An arginine on a loop of the target, a cysteine methyltransferase from Actinomycetes, marks this site: a leucine, a proline and a glutamate of the starting 87-residue minibinder all gather around it. The structures and binding effects described here, however plausible, are computed rather than measured.

Target: MDEDYVEAVLALVEQVPPGRVTTYGAIARLVGTAGPRQVGQVMALHGDAVPWWRVVHADGRPATCHDGTALKHLRAEGVPLTASGRVDVTPAR

Starting binder: SPENEPLRYLPPSEAEHLRMVARFSHALNDFIKRVGGGRPVSEEKLNAARERELAKEKARVAGDPALFAQFRAFAEAFVADVLKAQQ

Computed backbone of the complex, before any changes:
């Protein structure tokens, strides 16, 4: 995987504030060179030093990488979750 | 602003910061490839490129000095990381 792409993804994720989320698709559109699947690969392979749990699926499902520990991190940061464990991804005002 | 839909999960200033980070990263990585051609780029040239991109972003966010200060901190860290990686 292109090192510049990996670094661009990680730099963006690193800037997502505590208690906030974005999506794989949002990161992919900002980087502009590959799709959300490749963002997911970066997070799984290289993401343990950045707040990878703040990147969720478009429907609010938490990341499954890093032994499925995303929910623990999200709860610790006070991210609102539905009863089914999805992040509420409605627009911030 | 349909382009903003994926970033709508963030307050507007936080979403703008991510857009600034993306623009900066693209510009700096392109500069490094173009100027270095696979060899290290001098600190002087990297600092100059950083300041050129900071000036562009400052103009875009003139009414929000806190957002610009946050972005400057990122830009300084980015160049520091590039210099460390070139060693």
């Amino acid at each position: 995987m292109d090192e510049d792409y990996v670094e661009a993804v990680l730099a963006l994720v690193e800037q997502v504030p505590p208690g906030r989320v974005t999506t794989y698709g949002a990161i992919a559109r900002l980087v502009g060179t590959a799709g959300p699947r490749q963002v997911g690969q970066v997070m799984a392979l290289h993401g343990d030093a950045v707040p990878w749990w703040r990147v969720v699926h478009a429907d609010g499902r938490p990341a499954t990488c890093h032994d499925g520990t995303a929910l623990k991190h999200l709860r610790a940061e006070g991210v609102p979750l539905t009863a089914s464990g999805r992040v509420d991804v409605t627009p911030a005002r | 602003s349909p382009e903003n839909e994926p970033l709508r999960y963030l307050p507007p200033s936080e979403a703008e910061h991510l857009r600034m980070v993306a623009r900066f990263s693209h510009a700096l990585n392109d500069f490094i490839k173009r100027v270095g051609g696979g060899r290290p780029v001098s600190e002087e040239k990297l600092n100059a490129a950083r300041e050129r991109e900071l000036a562009k972003e400052k103009a875009r966010v003139a009414g929000d000095p806190a957002l610009f200060a946050q972005f400057r901190a990122f830009a300084e860290a980015f160049v520091a990381d590039v210099l460390k990686a070139q060693q």

That arginine is target Arg20. The binder's N-terminal loop runs beside it and the target's C-terminal tail, while the binder's first helix crosses target Leu12, Gln15 and Leu30.

## Candidate 1: Arg8Gly/Leu18Pro

According to the prediction, Arg8Gly/Leu18Pro binds far worse than the start. Binder Arg8 lay against target Pro91, and binder Leu18 against target Gln15. The variant cannot be placed reliably. Proline may disrupt the first helix, though this pair alone cannot show that.

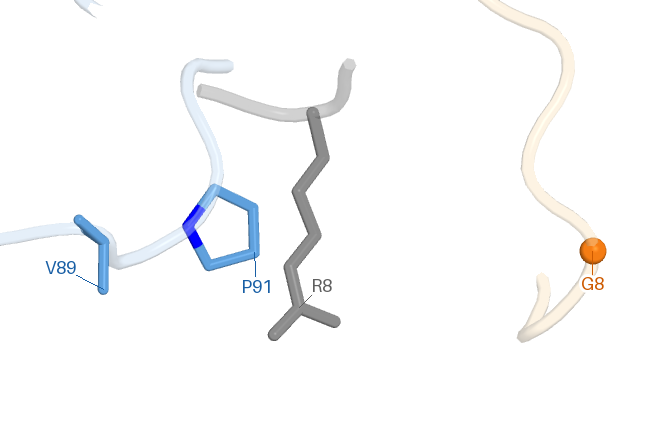
Arg8Gly laid onto the earlier pose near target Val89 and Pro91, with the old side chain gray, the new residue orange and target residues blue. The close-ups each come from a single predicted structure, whose polar contacts are dashed; some don't hold up in repeat predictions, and the text doesn't count them.

## Candidate 2: Leu10Glu/Leu18Phe

For Leu10Glu/Leu18Phe, the model expects binding to fall sharply. The two leucines rested on target Arg20 and Gln15 respectively, and no trustworthy pose emerges without them. Either the new charge or the larger ring could be responsible.

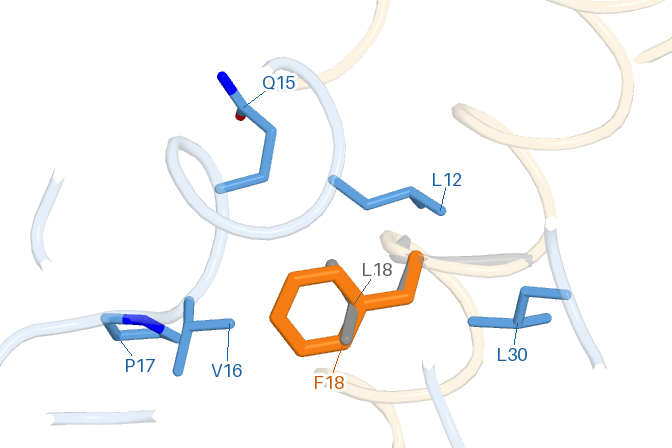
Leu18Phe laid onto the earlier pose, with target Leu12, Gln15, Val16, Pro17 and Leu30.

## Candidate 3: Arg8Gly

With Arg8Gly alone, the complex is predicted to form more readily. Arginine contacted target Pro91 and made a backbone hydrogen bond to Ala92; glycine only grazes that tail, while binder Arg19 gains target Leu30. Perhaps the loop benefits from a freer backbone. This becomes the best design so far, and it implicates proline in the first candidate.

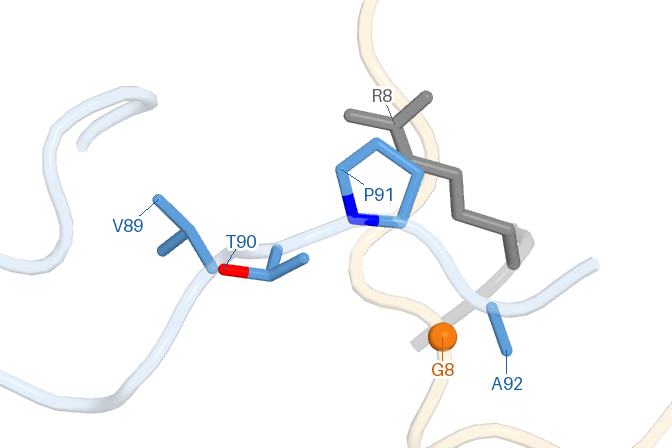
Arg8Gly beside target Val89, Thr90, Pro91 and Ala92.

## Candidate 4: Asn4Trp/Gly8Tyr

The modelled Asn4Trp/Gly8Tyr complex is less tight than that of the best design so far. Binder position 4 makes no lasting contact either way, and Tyr8 merely brushes target Val21 and Val89. Losing glycine's flexibility may matter, but the mutations are not separated.

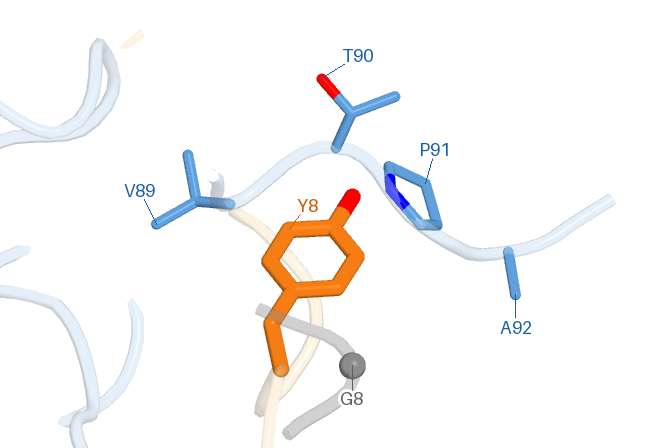
Gly8Tyr beside target Val89, Thr90, Pro91 and Ala92.

## Candidate 5: Ala22Leu

Should the binder carry Ala22Leu, its predicted affinity drops steeply. Alanine, on the first helix, fits against target Leu12 and Leu30, whereas the variant has no dependable pose. Leucine suits this hydrophobic patch chemically but is probably too large.

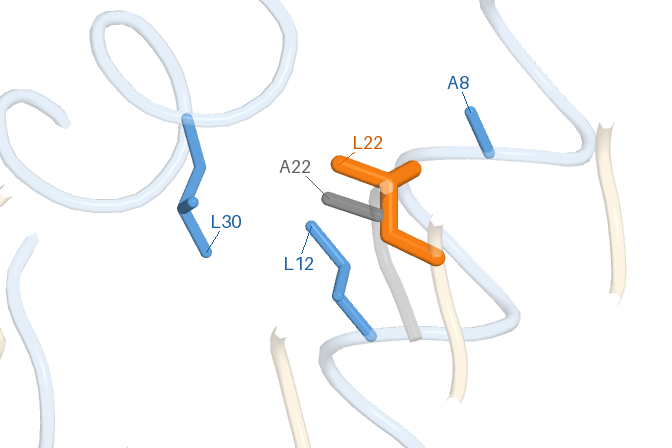
Ala22Leu with target Ala8, Leu12 and Leu30.

## Candidate 6: Tyr9Asn

The prediction has Tyr9Asn binding far better than the best design so far. Tyrosine leaned on target Val21, Asp88 and Val89. Asparagine nestles among target Arg20, Val21 and Val89, its main chain hydrogen bonding to those of Val21 and Ala92, and its side chain to the Val21 backbone. Binder Leu10 also gains a backbone bond to target Ala92. The small amide apparently lets the loops pair closely, and it is carried forward.

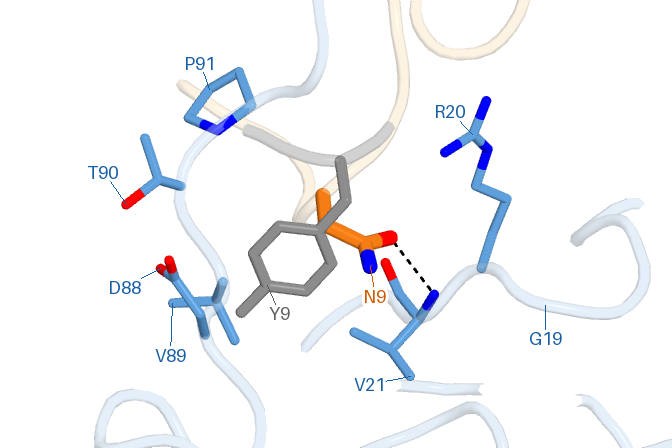
Tyr9Asn between target Gly19 to Val21 and Asp88 to Pro91.

## Candidate 7: Glu5Tyr

For Glu5Tyr, binding is expected to hold. This loop residue trades a salt bridge with target Arg29 for packing against it, and two backbone hydrogen bonds disappear elsewhere. The new packing may offset the losses; glutamate stays.

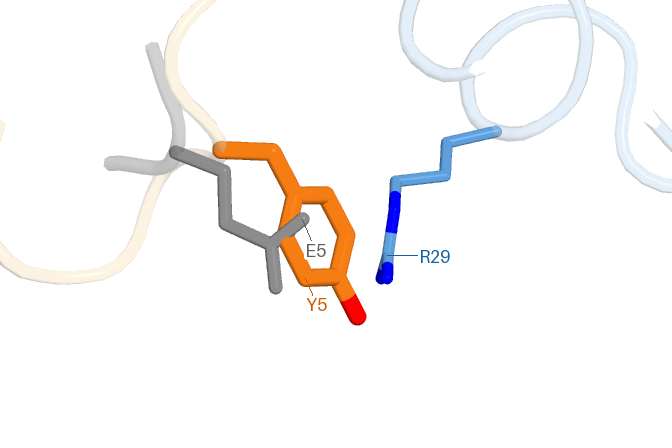
Glu5Tyr beside target Arg29.

## Candidate 8: Pro6Arg/Pro12Ile

If the binder undergoes Pro6Arg/Pro12Ile, the computed complex forms far less readily. Binder Pro6 touched target Pro91 and bonded through its backbone to Arg29, while binder Pro12, starting the first helix, skimmed the target's tail. Neither replacement keeps a steady contact, and the pose changes. One or both prolines may hold the loop in shape.

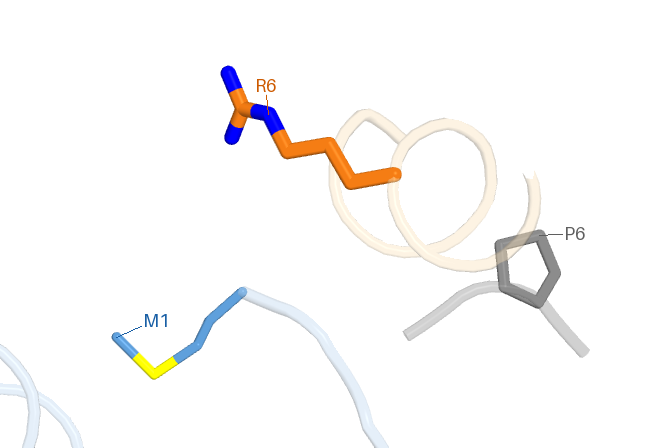
Pro6Arg near target Met1, with the old binder laid onto the new pose.

## Candidate 9: Glu14Lys/Leu18Ala

The Glu14Lys/Leu18Ala complex is predicted to be much weaker. Binder Glu14 formed a salt bridge with target Arg20, and binder Leu18 covered target Gln15 and Val16. The binder now sits differently, Lys14 at target Thr33 and Ala18 at target Asp4 and Tyr5. Charge repulsion and lost hydrophobic bulk are both plausible causes.

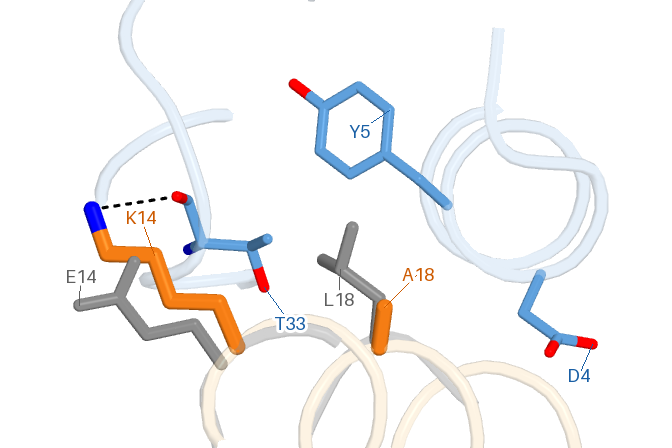
Glu14Lys/Leu18Ala with target Asp4, Tyr5 and Thr33, the old binder laid onto the new pose.

## Candidate 10: Phe74Leu

With Phe74Leu on the third helix, modelled affinity falls. Both side chains contact target Gln15, and binder Leu18 even gains target Leu12 and Leu30, so the contacts do not explain the loss. A flat ring may simply cover the glutamine better.

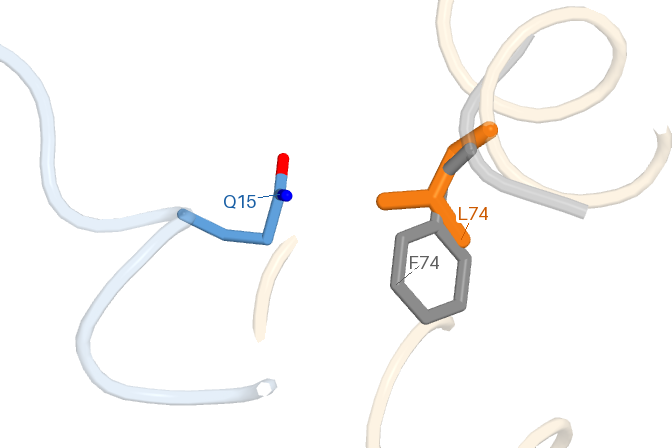
Phe74Leu beside target Gln15.

## Candidate 11: Asn29Tyr

According to the prediction, Asn29Tyr binds about as well as the best design so far. On the first helix, asparagine hardly reached target Asp4; tyrosine lies against Asp4 and Glu7. Binder Asn9 loses its backbone bond to target Ala92, possibly cancelling the gain. The mutation is not kept.

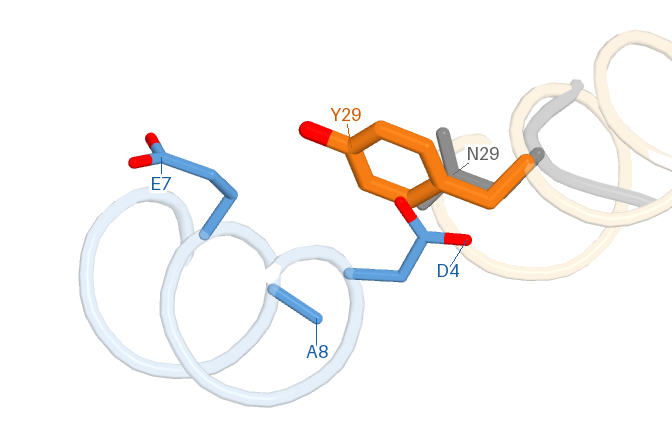
Asn29Tyr with target Asp4, Glu7 and Ala8.

## Candidate 12: Ala22Leu

For Ala22Leu, now alongside Asn9, the model expects binding to fall. Leucine keeps target Leu12 and Leu30 and adds Val31, but binder Pro6, Leu7 and Leu10 lose backbone hydrogen bonds to the target. Extra bulk seems to unseat the loop, consistent with the larger loss earlier.

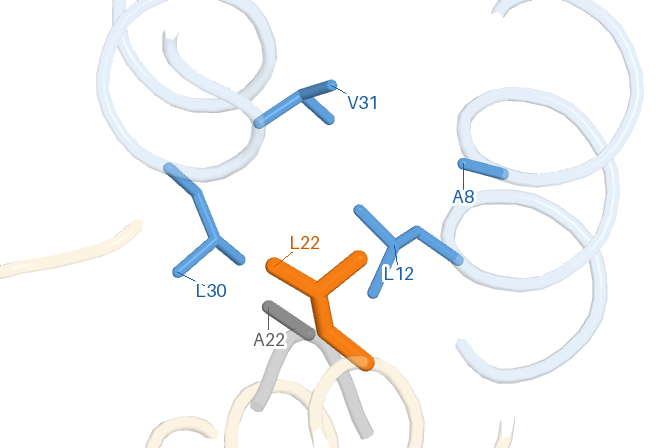
Ala22Leu with target Ala8, Leu12, Leu30 and Val31.

## Candidate 13: Ser25Val/Asn29Gln

With Ser25Val/Asn29Gln, the complex is expected to form more readily. Both first-helix positions scarcely met the target before. Val25 now rests on target Ala8, Gln29 hydrogen bonds to target Glu7 and the Asp4 backbone, and binder Phe78 picks up Glu7 too. Added hydrophobicity and longer reach may each help; the pair is carried forward together.

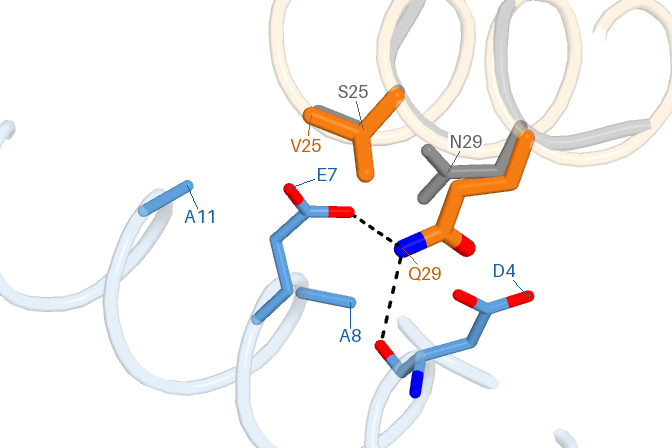
Ser25Val/Asn29Gln with target Asp4, Glu7, Ala8 and Ala11.

## Candidate 14: Glu14Asn/Phe74Leu

The modelled Glu14Asn/Phe74Leu complex is far less tight than that of the best design so far. Asn14 keeps target Pro17 but loses the Arg20 salt bridge, and Leu74 keeps target Gln15 but loses Ala11. Phe74Leu alone cost less in an earlier background, suggesting that the missing charge adds to the damage.

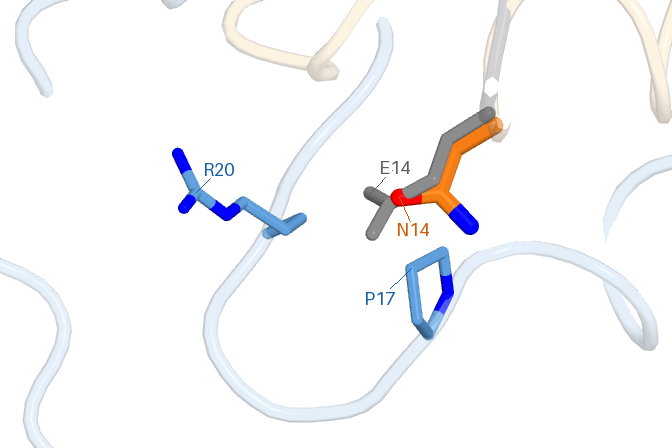
Glu14Asn with target Pro17 and Arg20.

## Candidate 15: Arg19Trp/Phe78Tyr

Should the binder carry Arg19Trp/Phe78Tyr, its predicted affinity holds steady. Tryptophan settles on target Leu30, which arginine only brushed, and tyrosine adds a hydrogen bond to target Glu7. However, binder His17 loses its bond to target Gln15, and binder Phe74 leaves target Ala11. The exchange looks even, and neither mutation is kept.

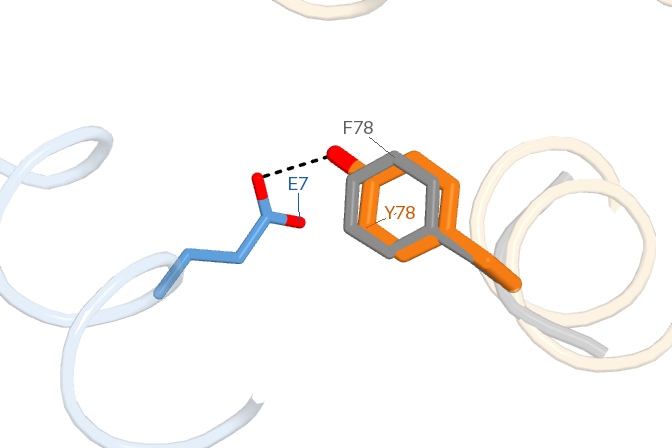
Phe78Tyr beside target Glu7.

## Candidate 16: Leu7Trp

The prediction puts Leu7Trp about level with the best design so far. Both loop residues cover target Ala26 and Leu30 and bond through their backbone to Thr22. Nearby contacts come and go, with no evident benefit from the larger ring, so leucine stays.

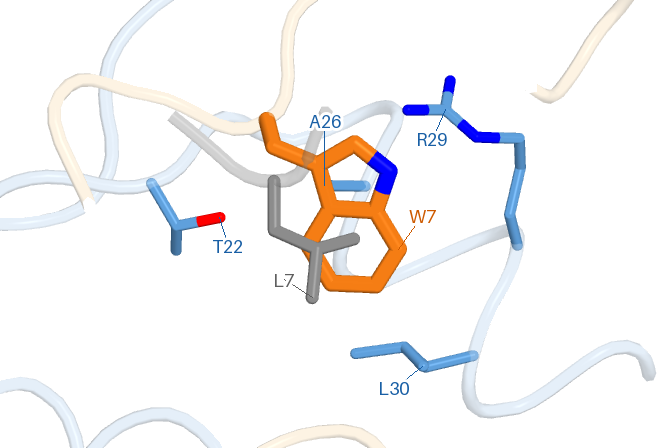
Leu7Trp with target Thr22, Ala26, Arg29 and Leu30.

## What the target wants

The best design overall is candidate 13, carrying Arg8Gly/Tyr9Asn/Ser25Val/Asn29Gln and predicted to bind far better than the start.

Final binder: SPENEPLGNLPPSEAEHLRMVARFVHALQDFIKRVGGGRPVSEEKLNAARERELAKEKARVAGDPALFAQFRAFAEAFVADVLKAQQ

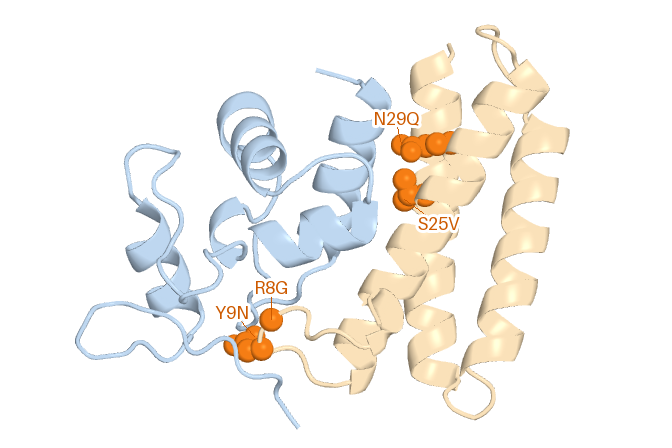
The final complex, target pale blue and binder pale orange, with side chains that differ from the start as orange spheres.

The predictions favor a binder loop that pairs with the backbone of target Val21 and Ala92, with glycine at position 8 and a small amide at 9. Binder positions 5 and 7 tolerate aromatics without gain.

Along the first helix, they favor an acid at 14 facing target Arg20, leucine at 18 over target Leu12, Gln15 and Val16, and alanine at 22 against target Leu12 and Leu30. Binder Val25 and Gln29 together extend the interface across target Ala8, Asp4 and Glu7. On the third helix, position 74 prefers an aromatic ring against target Gln15.

They disfavor leucine at binder position 22 or 74 and proline at 18. Judging only from paired mutations, it is also best to avoid removing the binder's Glu14 charge or replacing its Pro6, Leu10, Pro12 or Leu18. Extra side-chain contact brings little predicted benefit when hydrogen bonds are lost elsewhere.